# Reading a Binding Site: Strand Edge, Serines and Arginines

The target is bacterial pyridoxamine 5'-phosphate oxidase, an enzyme that helps make the active form of vitamin B6. The site poses a mixed chemical problem. Its strands offer nonpolar side chains (Ile18, Met20, Val30, Ile80) among small polar ones (Ser22, Thr32, Ser68, Ser70, Thr72), with aromatic Tyr78 and Trp128 nearby and basic Arg33 and Arg56 to one side. A binder must satisfy all of these at once.

The 68-residue binder meets this surface with its first helix and first strand. Structures and outcomes alike are computed by a prediction model; nobody has measured binding.

Target sequence: MAKNKVAVIAKAMKDLDICMMSTNGPRGAVNTRPMSNNRDVRYDGESFFFSYTNTRKVRDIKRSASVSLSFTGKSGTYFIVNGKARLIKDKNTWEQHWDESLNQWFPKGIDTPGIVLIAVQASGIKYWMNYKEGDIELDR

Starting binder sequence: SSFSAEELFLVKKKIKTIKKFVPVLFKQSKGKPQTFEFDNFTVKVWKENGKIILKVKLKDGRTYELEL

A mutation such as K32V turns the binder's Lys32 into valine. The parent is the best design so far, at first the starting design.

## Trial 1

Q: The mutations are K32V, T35N, E37R and F38H. In the binder, loop residue Lys32 only grazes the target's Gly28. On strand 1, Thr35 pairs backbone to backbone with Val30 and Thr32, Glu37 does so with Thr32 and forms salt bridges to Arg33 and Arg56, and Phe38 rests on Pro34. True or false: this variant is predicted to bind the target less tightly than the parent does.

A: True; it is predicted to bind far less tightly, so the parent stays. The model finds no dependable docked arrangement, so new contacts cannot be read. One likely factor is E37R, which sets a positive charge before two arginines.

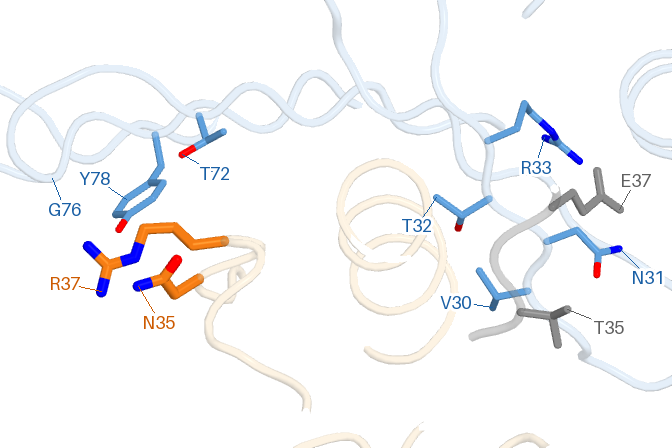
Close-up of E37R and T35N, with the old side chains gray, the new ones orange, and the target's Val30, Asn31, Thr32, Arg33, Thr72, Gly76 and Tyr78 blue. The close-ups each come from a single predicted structure, whose polar contacts are dashed; a bond that most other predictions lack is treated as absent in the text.

## Trial 2

Q: The mutations are P23G and V24I, both on helix 1. The binder's Pro23 touches the target's Tyr78, and Val24 touches Ser70, Tyr78 and Ile80. Is this variant predicted to be worse at binding the target than the parent?

A: Yes, far worse, and the parent is kept. No trustworthy pose emerges. Glycine's flexibility may loosen the helix, but the two changes cannot be separated.

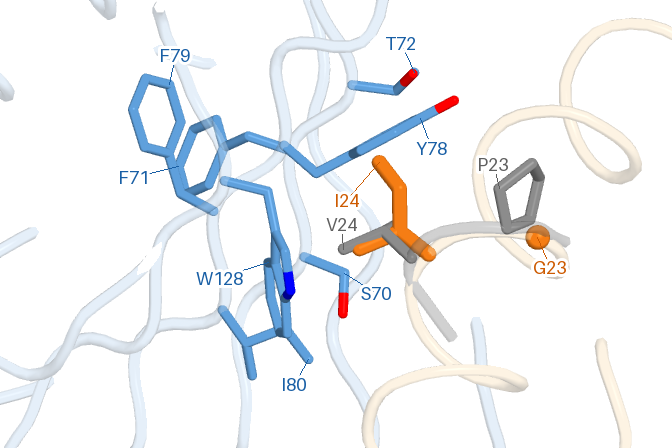
Close-up of V24I and P23G, with the target's Ser70, Phe71, Thr72, Tyr78, Phe79, Ile80 and Trp128.

## Trial 3

Q: The mutations are V24H and L25P. Val24 of the binder lies against the target's Ser70, Tyr78 and Ile80; its helix neighbor Leu25 meets Ser70. Were the binder to carry both, how would it be expected to fare against the target relative to the parent?

A: Likely far worse, so nothing is carried forward. The predicted docking is too uncertain to interpret. Proline inside a helix tends to disrupt it, which may contribute.

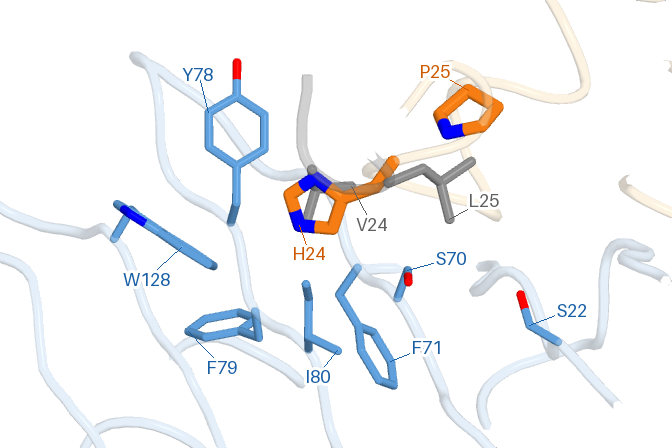
Close-up of V24H and L25P, with the target's Ser22, Ser70, Phe71, Tyr78, Phe79, Ile80 and Trp128.

## Trial 4

Q: The mutations are P23W and E37M. The binder's Pro23 touches the target's Tyr78, while Glu37 pairs with Thr32 through the backbone and bridges Arg33 and Arg56. True or false: this variant is predicted to bind the target less tightly than the parent does.

A: True; the predicted loss is large, and the parent stands. The model cannot place the variant with confidence. Methionine has no charge to offer the arginines, a plausible part of the loss.

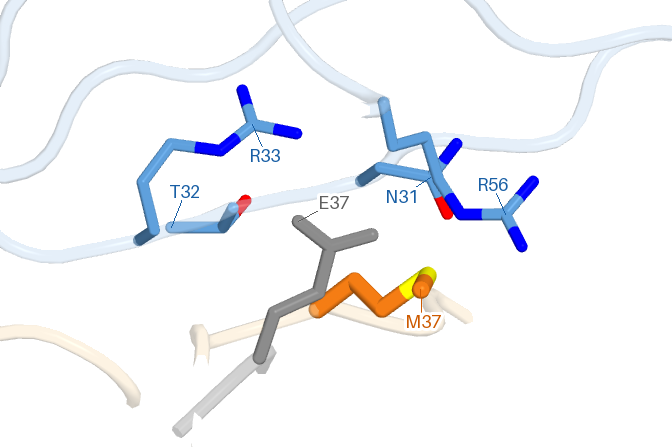
Close-up of E37M, with the target's Asn31, Thr32, Arg33 and Arg56.

## Trial 5

Q: The mutations are S2N, S4T and N40E. All three binder residues sit in loops, with no lasting contact to the target. Is this variant predicted to be worse at binding the target than the parent?

A: No, it is predicted to be about equivalent, and the parent is retained. The new residues also stay clear of the target, which probably explains the small effect.

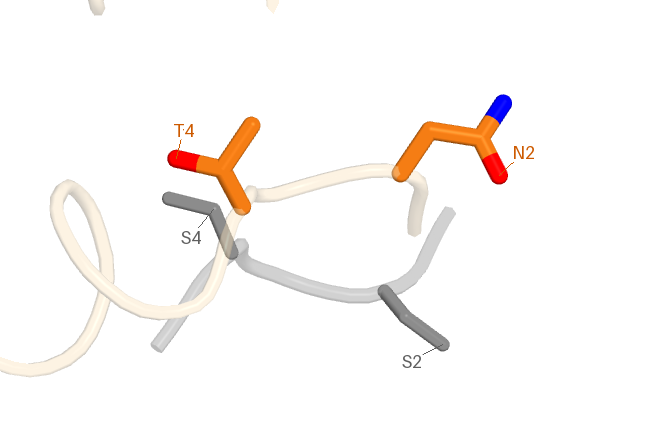
Close-up of S2N and S4T, with no target residue near enough to be drawn.

## Trial 6

Q: The mutations are F36Y, E37D and F38H, in a row on strand 1. The binder's Phe36 covers the target's Met20 and Thr32, Glu37 pairs with Thr32 and bridges Arg33 and Arg56, and Phe38 meets Pro34. Were the binder to carry them, how would it be expected to fare against the target relative to the parent?

A: Likely far worse; the parent is unchanged. No reliable interface is predicted. Aspartate keeps the negative charge but is shorter, so its reach to the arginines may suffer.

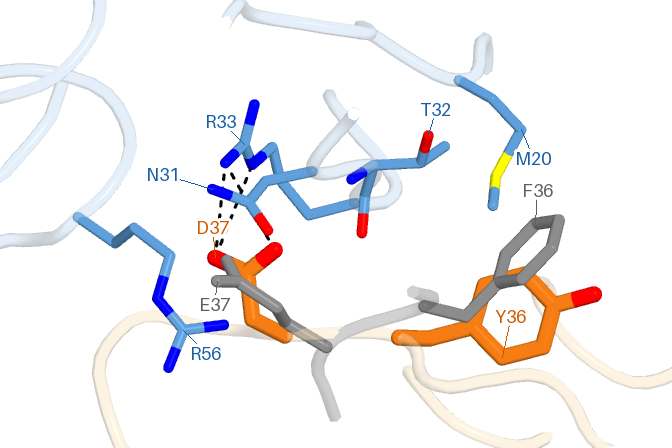
Close-up of E37D and F36Y, with the target's Met20, Asn31, Thr32, Arg33 and Arg56.

## Trial 7

Q: The mutations are K32A and F36V. The binder's loop residue Lys32 merely grazes the target's Gly28, and Phe36 on strand 1 covers Met20 and Thr32. True or false: this variant is predicted to bind the target less tightly than the parent does.

A: False; it is predicted to bind far more tightly and becomes the parent. Val36 still covers Met20 and Thr32, while Ala32 makes no steady contact. Elsewhere, Gln28 gains a hydrogen bond and contact with Ser22, as Phe21 and Leu25 leave Ser70. A smaller nonpolar side chain may fit better at position 36.

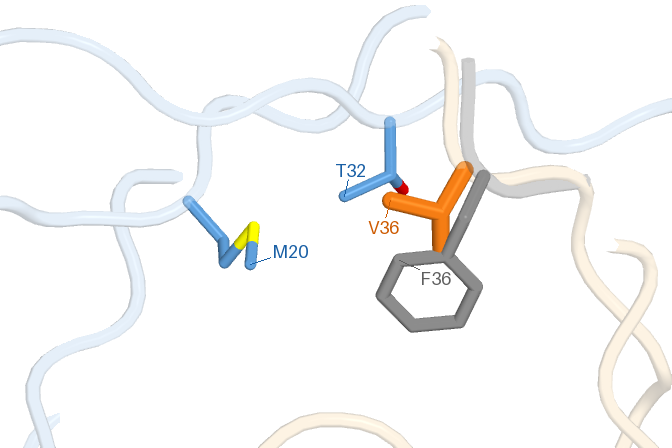
Close-up of F36V, with the target's Met20 and Thr32.

## Trial 8

Q: The mutations are F21L and E37D. The binder's Phe21, on helix 1, touches the target's Ile18, Cys19, Met20, Phe71 and Thr72; Glu37 pairs with Thr32 and bridges Arg33 and Arg56. Is this variant predicted to be worse at binding the target than the parent?

A: Yes, far worse, so the parent remains. The pose is not dependable. Leucine lacks the aromatic ring that spans so many target residues, a possible cause alongside the shortened acid.

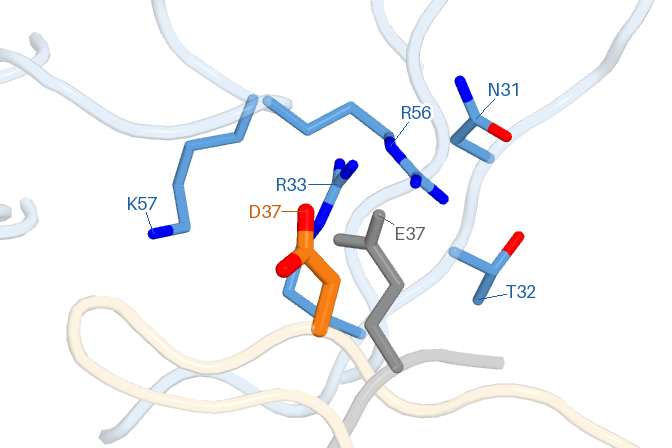
Close-up of E37D, with the target's Asn31, Thr32, Arg33, Arg56 and Lys57.

## Trial 9

Q: The mutations are Q28S and D39T. The binder's Gln28, on helix 1, hydrogen-bonds to the target's Ser22 and also touches Ser68 and Ile80; Asp39, in a loop, has no steady contact. Were the binder to carry both, how would it be expected to fare against the target relative to the parent?

A: Likely on par, and the parent is kept. Ser28 touches only Ile80, and Thr39 still contacts nothing steadily. The contacts lost by the shorter serine do not show up in the outcome, and they do not explain why.

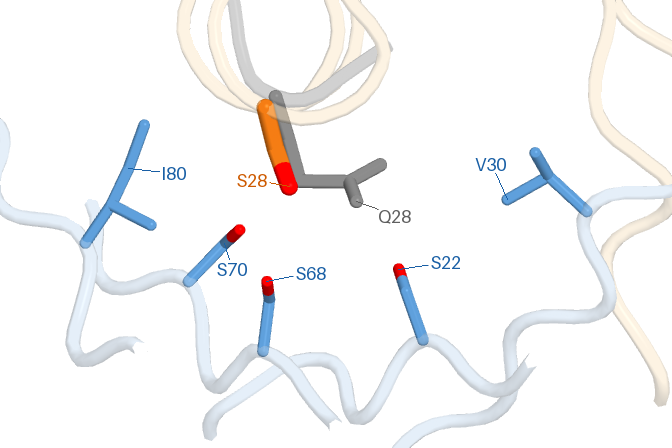
Close-up of Q28S, with the target's Ser22, Val30, Ser68, Ser70 and Ile80.

## Trial 10

Q: The mutations are T17I, P23D and L58F. On the binder's helix 1, Thr17 grazes the target's Ile18 and Met20, and Pro23 touches Tyr78; Leu58, on strand 3, is away from the target. True or false: this variant is predicted to bind the target less tightly than the parent does.

A: False; it is predicted to bind more tightly and becomes the parent. Asp23 keeps touching Tyr78 and adds a hydrogen bond to it, which proline's side chain could not do. Ile17 and Phe58 behave as their predecessors did. Lys27 gains contact with Tyr78, while Gln28 packs less on Ser22. The new hydrogen bond is a likely contributor, though three changes came together.

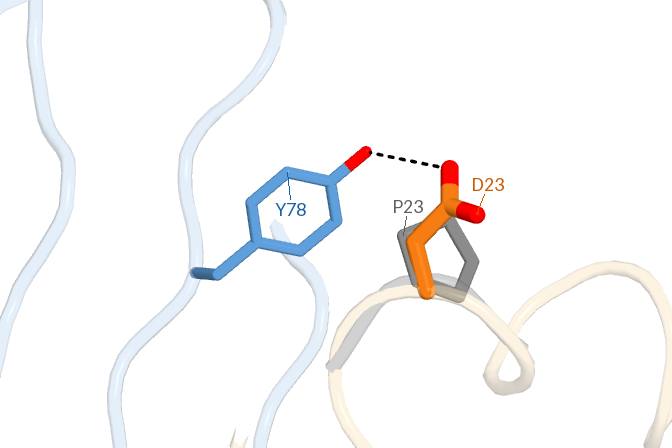
Close-up of P23D, with the target's Tyr78.

## Trial 11

Q: The mutations are F21V, L25S, Q34S and V36L. The binder's Phe21 spans the target's Ile18, Cys19, Met20, Phe71 and Thr72, and Leu25 meets Met20. On strand 1, Gln34 touches Val30 and hydrogen-bonds to Thr32, and Val36 covers Thr32. Is this variant predicted to be worse at binding the target than the parent?

A: Yes, far worse; the parent holds. The model offers no interface worth reading. Two helix residues lose nonpolar bulk, which may weaken their cover over the target.

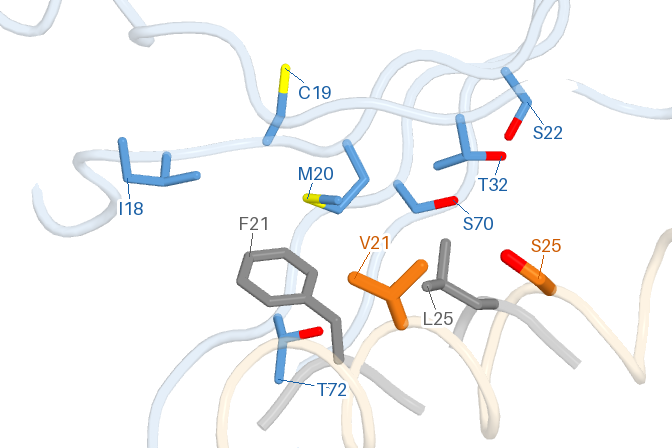
Close-up of F21V and L25S, with the target's Ile18, Cys19, Met20, Ser22, Thr32, Ser70 and Thr72.

## Trial 12

Q: The mutations are V24I, L25N, V36T and F38I. In the binder, Val24 touches the target's Ser70, Tyr78 and Ile80, Leu25 meets Met20, Val36 covers Thr32, and Phe38 meets Pro34. Were the binder to carry all four, how would it be expected to fare against the target relative to the parent?

A: Likely far worse, so the parent is not replaced. Its docked position is unresolved. Asparagine puts a polar group where leucine faced Met20, one possible cost among four.

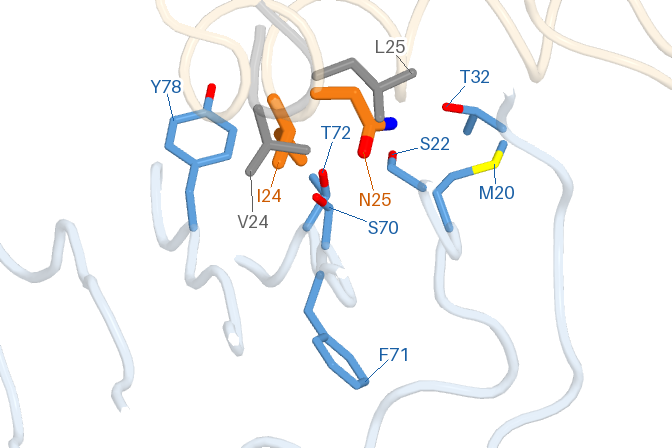
Close-up of V24I and L25N, with the target's Met20, Ser22, Thr32, Ser70, Phe71, Thr72 and Tyr78.

## Trial 13

Q: The mutations are I17L and F21P, both on helix 1. The binder's Ile17 grazes the target's Ile18 and Met20, and Phe21 spans Ile18, Cys19, Met20, Phe71 and Thr72. True or false: this variant is predicted to bind the target less tightly than the parent does.

A: True; far less tightly, by prediction, and the parent stays. No firm pose appears. Proline removes the aromatic ring and can also break a helix, so F21P is a likely, unproven culprit.

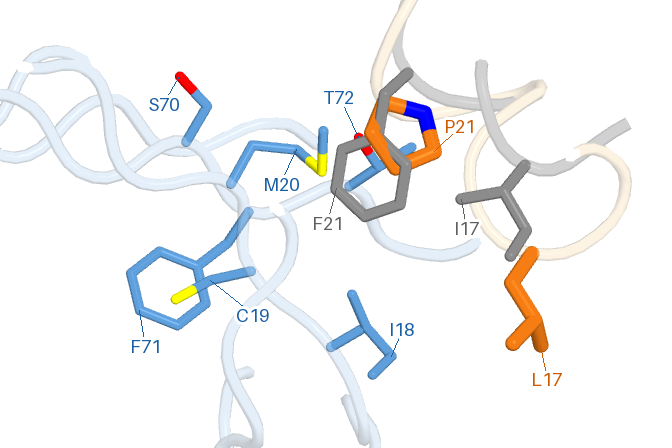
Close-up of F21P and I17L, with the target's Ile18, Cys19, Met20, Ser70, Phe71 and Thr72.

## Trial 14

Q: The mutations are I17W, V24L and P33F. The binder's Ile17 grazes the target's Ile18 and Met20, Val24 touches Ser70, Tyr78 and Ile80, and loop residue Pro33 grazes Val30. Is this variant predicted to be worse at binding the target than the parent?

A: Yes, far worse, and the parent is retained. The contacts cannot be trusted. All three side chains grow, so crowding is a reasonable guess.

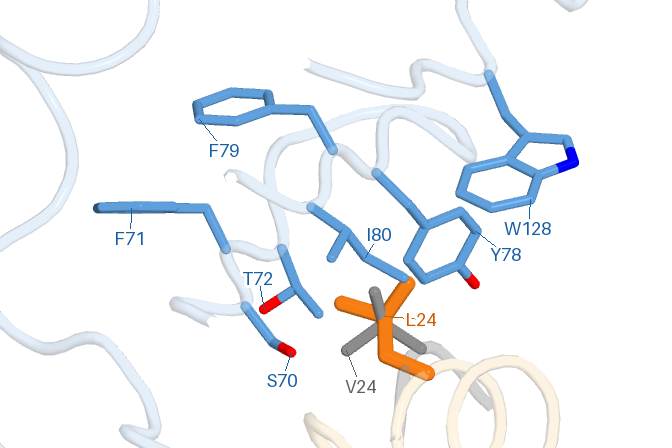
Close-up of V24L, with the target's Ser70, Phe71, Thr72, Tyr78, Phe79, Ile80 and Trp128.

## Trial 15

Q: The mutations are L25F, K27R and Q34M. The binder's Leu25 meets the target's Met20, Lys27 touches Tyr78 and Trp128, and Gln34 touches Val30 and hydrogen-bonds to Thr32. Were the binder to carry them, how would it be expected to fare against the target relative to the parent?

A: Likely far worse; the parent is unchanged. Phe25 reaches Met20 and Thr32, Met34 touches Val30 and Thr32, and Arg27 keeps Trp128 but loses Tyr78. Gln28 trades contact with Ser68 for a hydrogen bond to Ser70. So much contact survives that the size of the drop is unexplained.

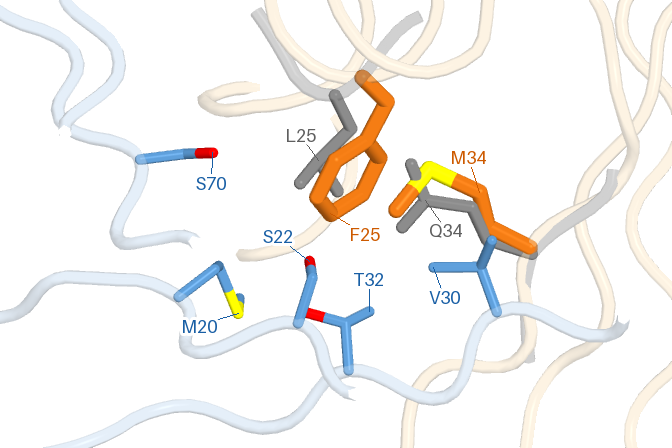
Close-up of Q34M and L25F, with the target's Met20, Ser22, Val30, Thr32 and Ser70.

## Trial 16

Q: The mutations are I17V, Q28E and E37I. The binder's Ile17 grazes the target's Ile18 and Met20; Gln28 hydrogen-bonds to Ser22 and touches Ser68 and Ile80; Glu37 pairs with Thr32 and bridges Arg33 and Arg56. True or false: this variant is predicted to bind the target less tightly than the parent does.

A: True; it is predicted to bind less tightly, and the parent stands. Ile37 keeps the backbone pairing and touches Asn31 and Arg56, but both salt bridges vanish. Glu28 hydrogen-bonds to Ser68 instead of Ser22, and Val17 still only grazes. Losing the negative charge beside the arginines probably matters.

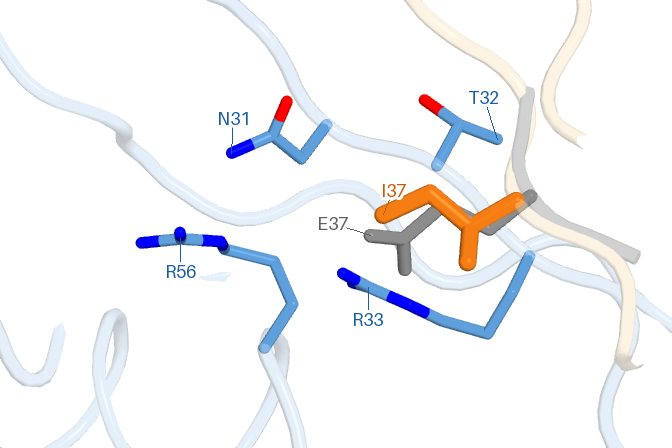
Close-up of E37I, with the target's Asn31, Thr32, Arg33 and Arg56.

## Trial 17

Q: The mutations are Q34F, N40K, T63S and Y64E. The binder's Gln34, on strand 1, touches the target's Val30 and hydrogen-bonds to Thr32; the other three make no steady contact. Is this variant predicted to be worse at binding the target than the parent?

A: No, it is predicted to be better, and it becomes the parent. Phe34 gives up the hydrogen bond but stays on Val30; the other new residues remain clear of the target. Lys20 gains contact with Thr72 and Leu25 with Thr32, while Glu37 loses its salt bridge to Arg56. Phenylalanine's larger nonpolar surface may suit Val30.

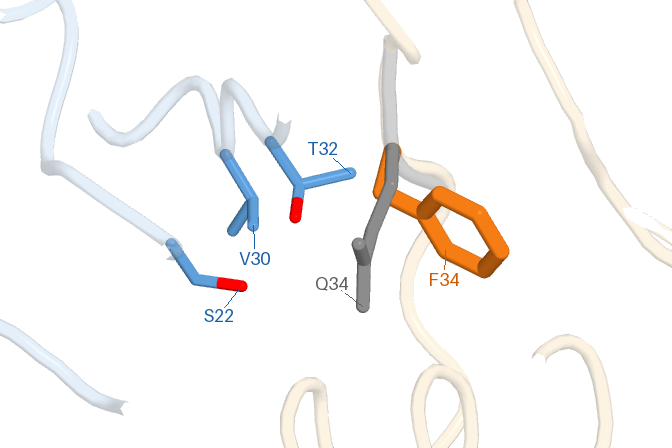
Close-up of Q34F, with the target's Ser22, Val30 and Thr32.

## Trial 18

Q: The mutations are V24I, L25F, Q28E and F34A. The binder's Val24 touches the target's Ser70, Tyr78 and Ile80, Leu25 meets Met20 and Thr32, Gln28 hydrogen-bonds to Ser22 and Ser68 and touches Ile80, and Phe34 covers Val30. Were the binder to carry all four, how would it be expected to fare against the target relative to the parent?

A: Likely far worse, so the parent is kept. Ala34 loses Val30, and Glu28 drops both serine hydrogen bonds, touching Ile80 and Trp128. Ile24 keeps its contacts and adds Phe79; Phe25 keeps both of its own. Val36 gains Met20, and Lys20 loses contact with Thr72. Alanine is probably too small to cover Val30.

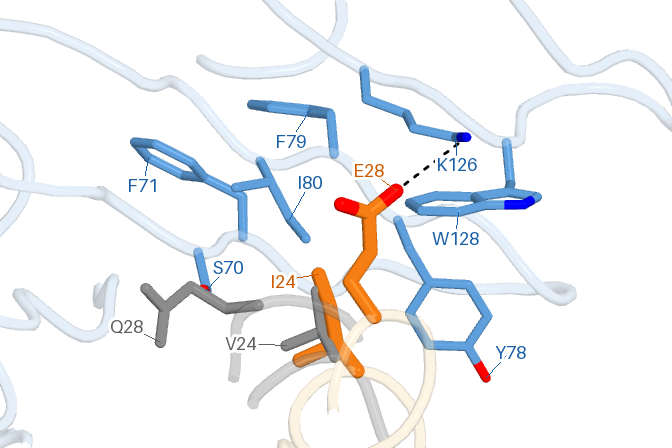
Close-up of V24I and Q28E, with the target's Ser70, Phe71, Tyr78, Phe79, Ile80, Lys126 and Trp128.

## The resulting design

The overall best is the design from trial 17, predicted to bind far better than the starting one. It carries K32A, F36V, T17I, P23D, L58F, Q34F, N40K, T63S and Y64E.

Final binder sequence: SSFSAEELFLVKKKIKIIKKFVDVLFKQSKGAPFTVEFDKFTVKVWKENGKIILKVKFKDGRSEELEL

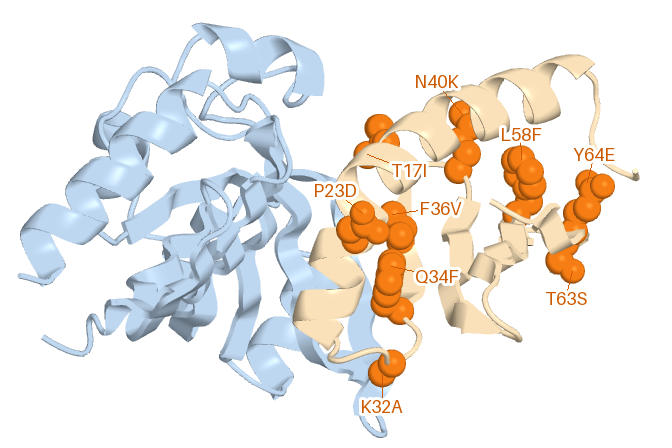
The whole final complex, with the target pale blue, the binder pale orange, and the side chains that differ from the start as orange spheres.

## What this target wants from a binder

The predictions favor a helix whose nonpolar face stays as it is. Phe21 spans Ile18 to Met20 plus Phe71 and Thr72, and leucine, valine and proline all came with large predicted losses. Val24 and Leu25 look similarly intolerant, even of other nonpolar residues, though every replacement had companions.

At position 23, aspartate is favored for its hydrogen bond to Tyr78; glycine and tryptophan appeared only in failing combinations. Position 28 is less clear: serine was tolerated, while glutamate appeared only in poorer variants.

On the strand, position 36 favors compact, nonpolar valine over phenylalanine; tyrosine, leucine and threonine fared badly in company. Position 34 favors phenylalanine against Val30, whereas serine, methionine and alanine sat in losing sets. Glu37 is best kept, since its charge and length suit Arg33 and Arg56 and every replacement accompanied a loss. Phe38, against Pro34, also seems worth keeping, with less certainty.

Avoid positive charge facing the arginines, and avoid proline within the helix at positions 21 and 25. Loop positions 2, 4, 39 and 40, away from the target, appear freer to vary. Because most mutations were tried together, these are leanings to test, not settled rules.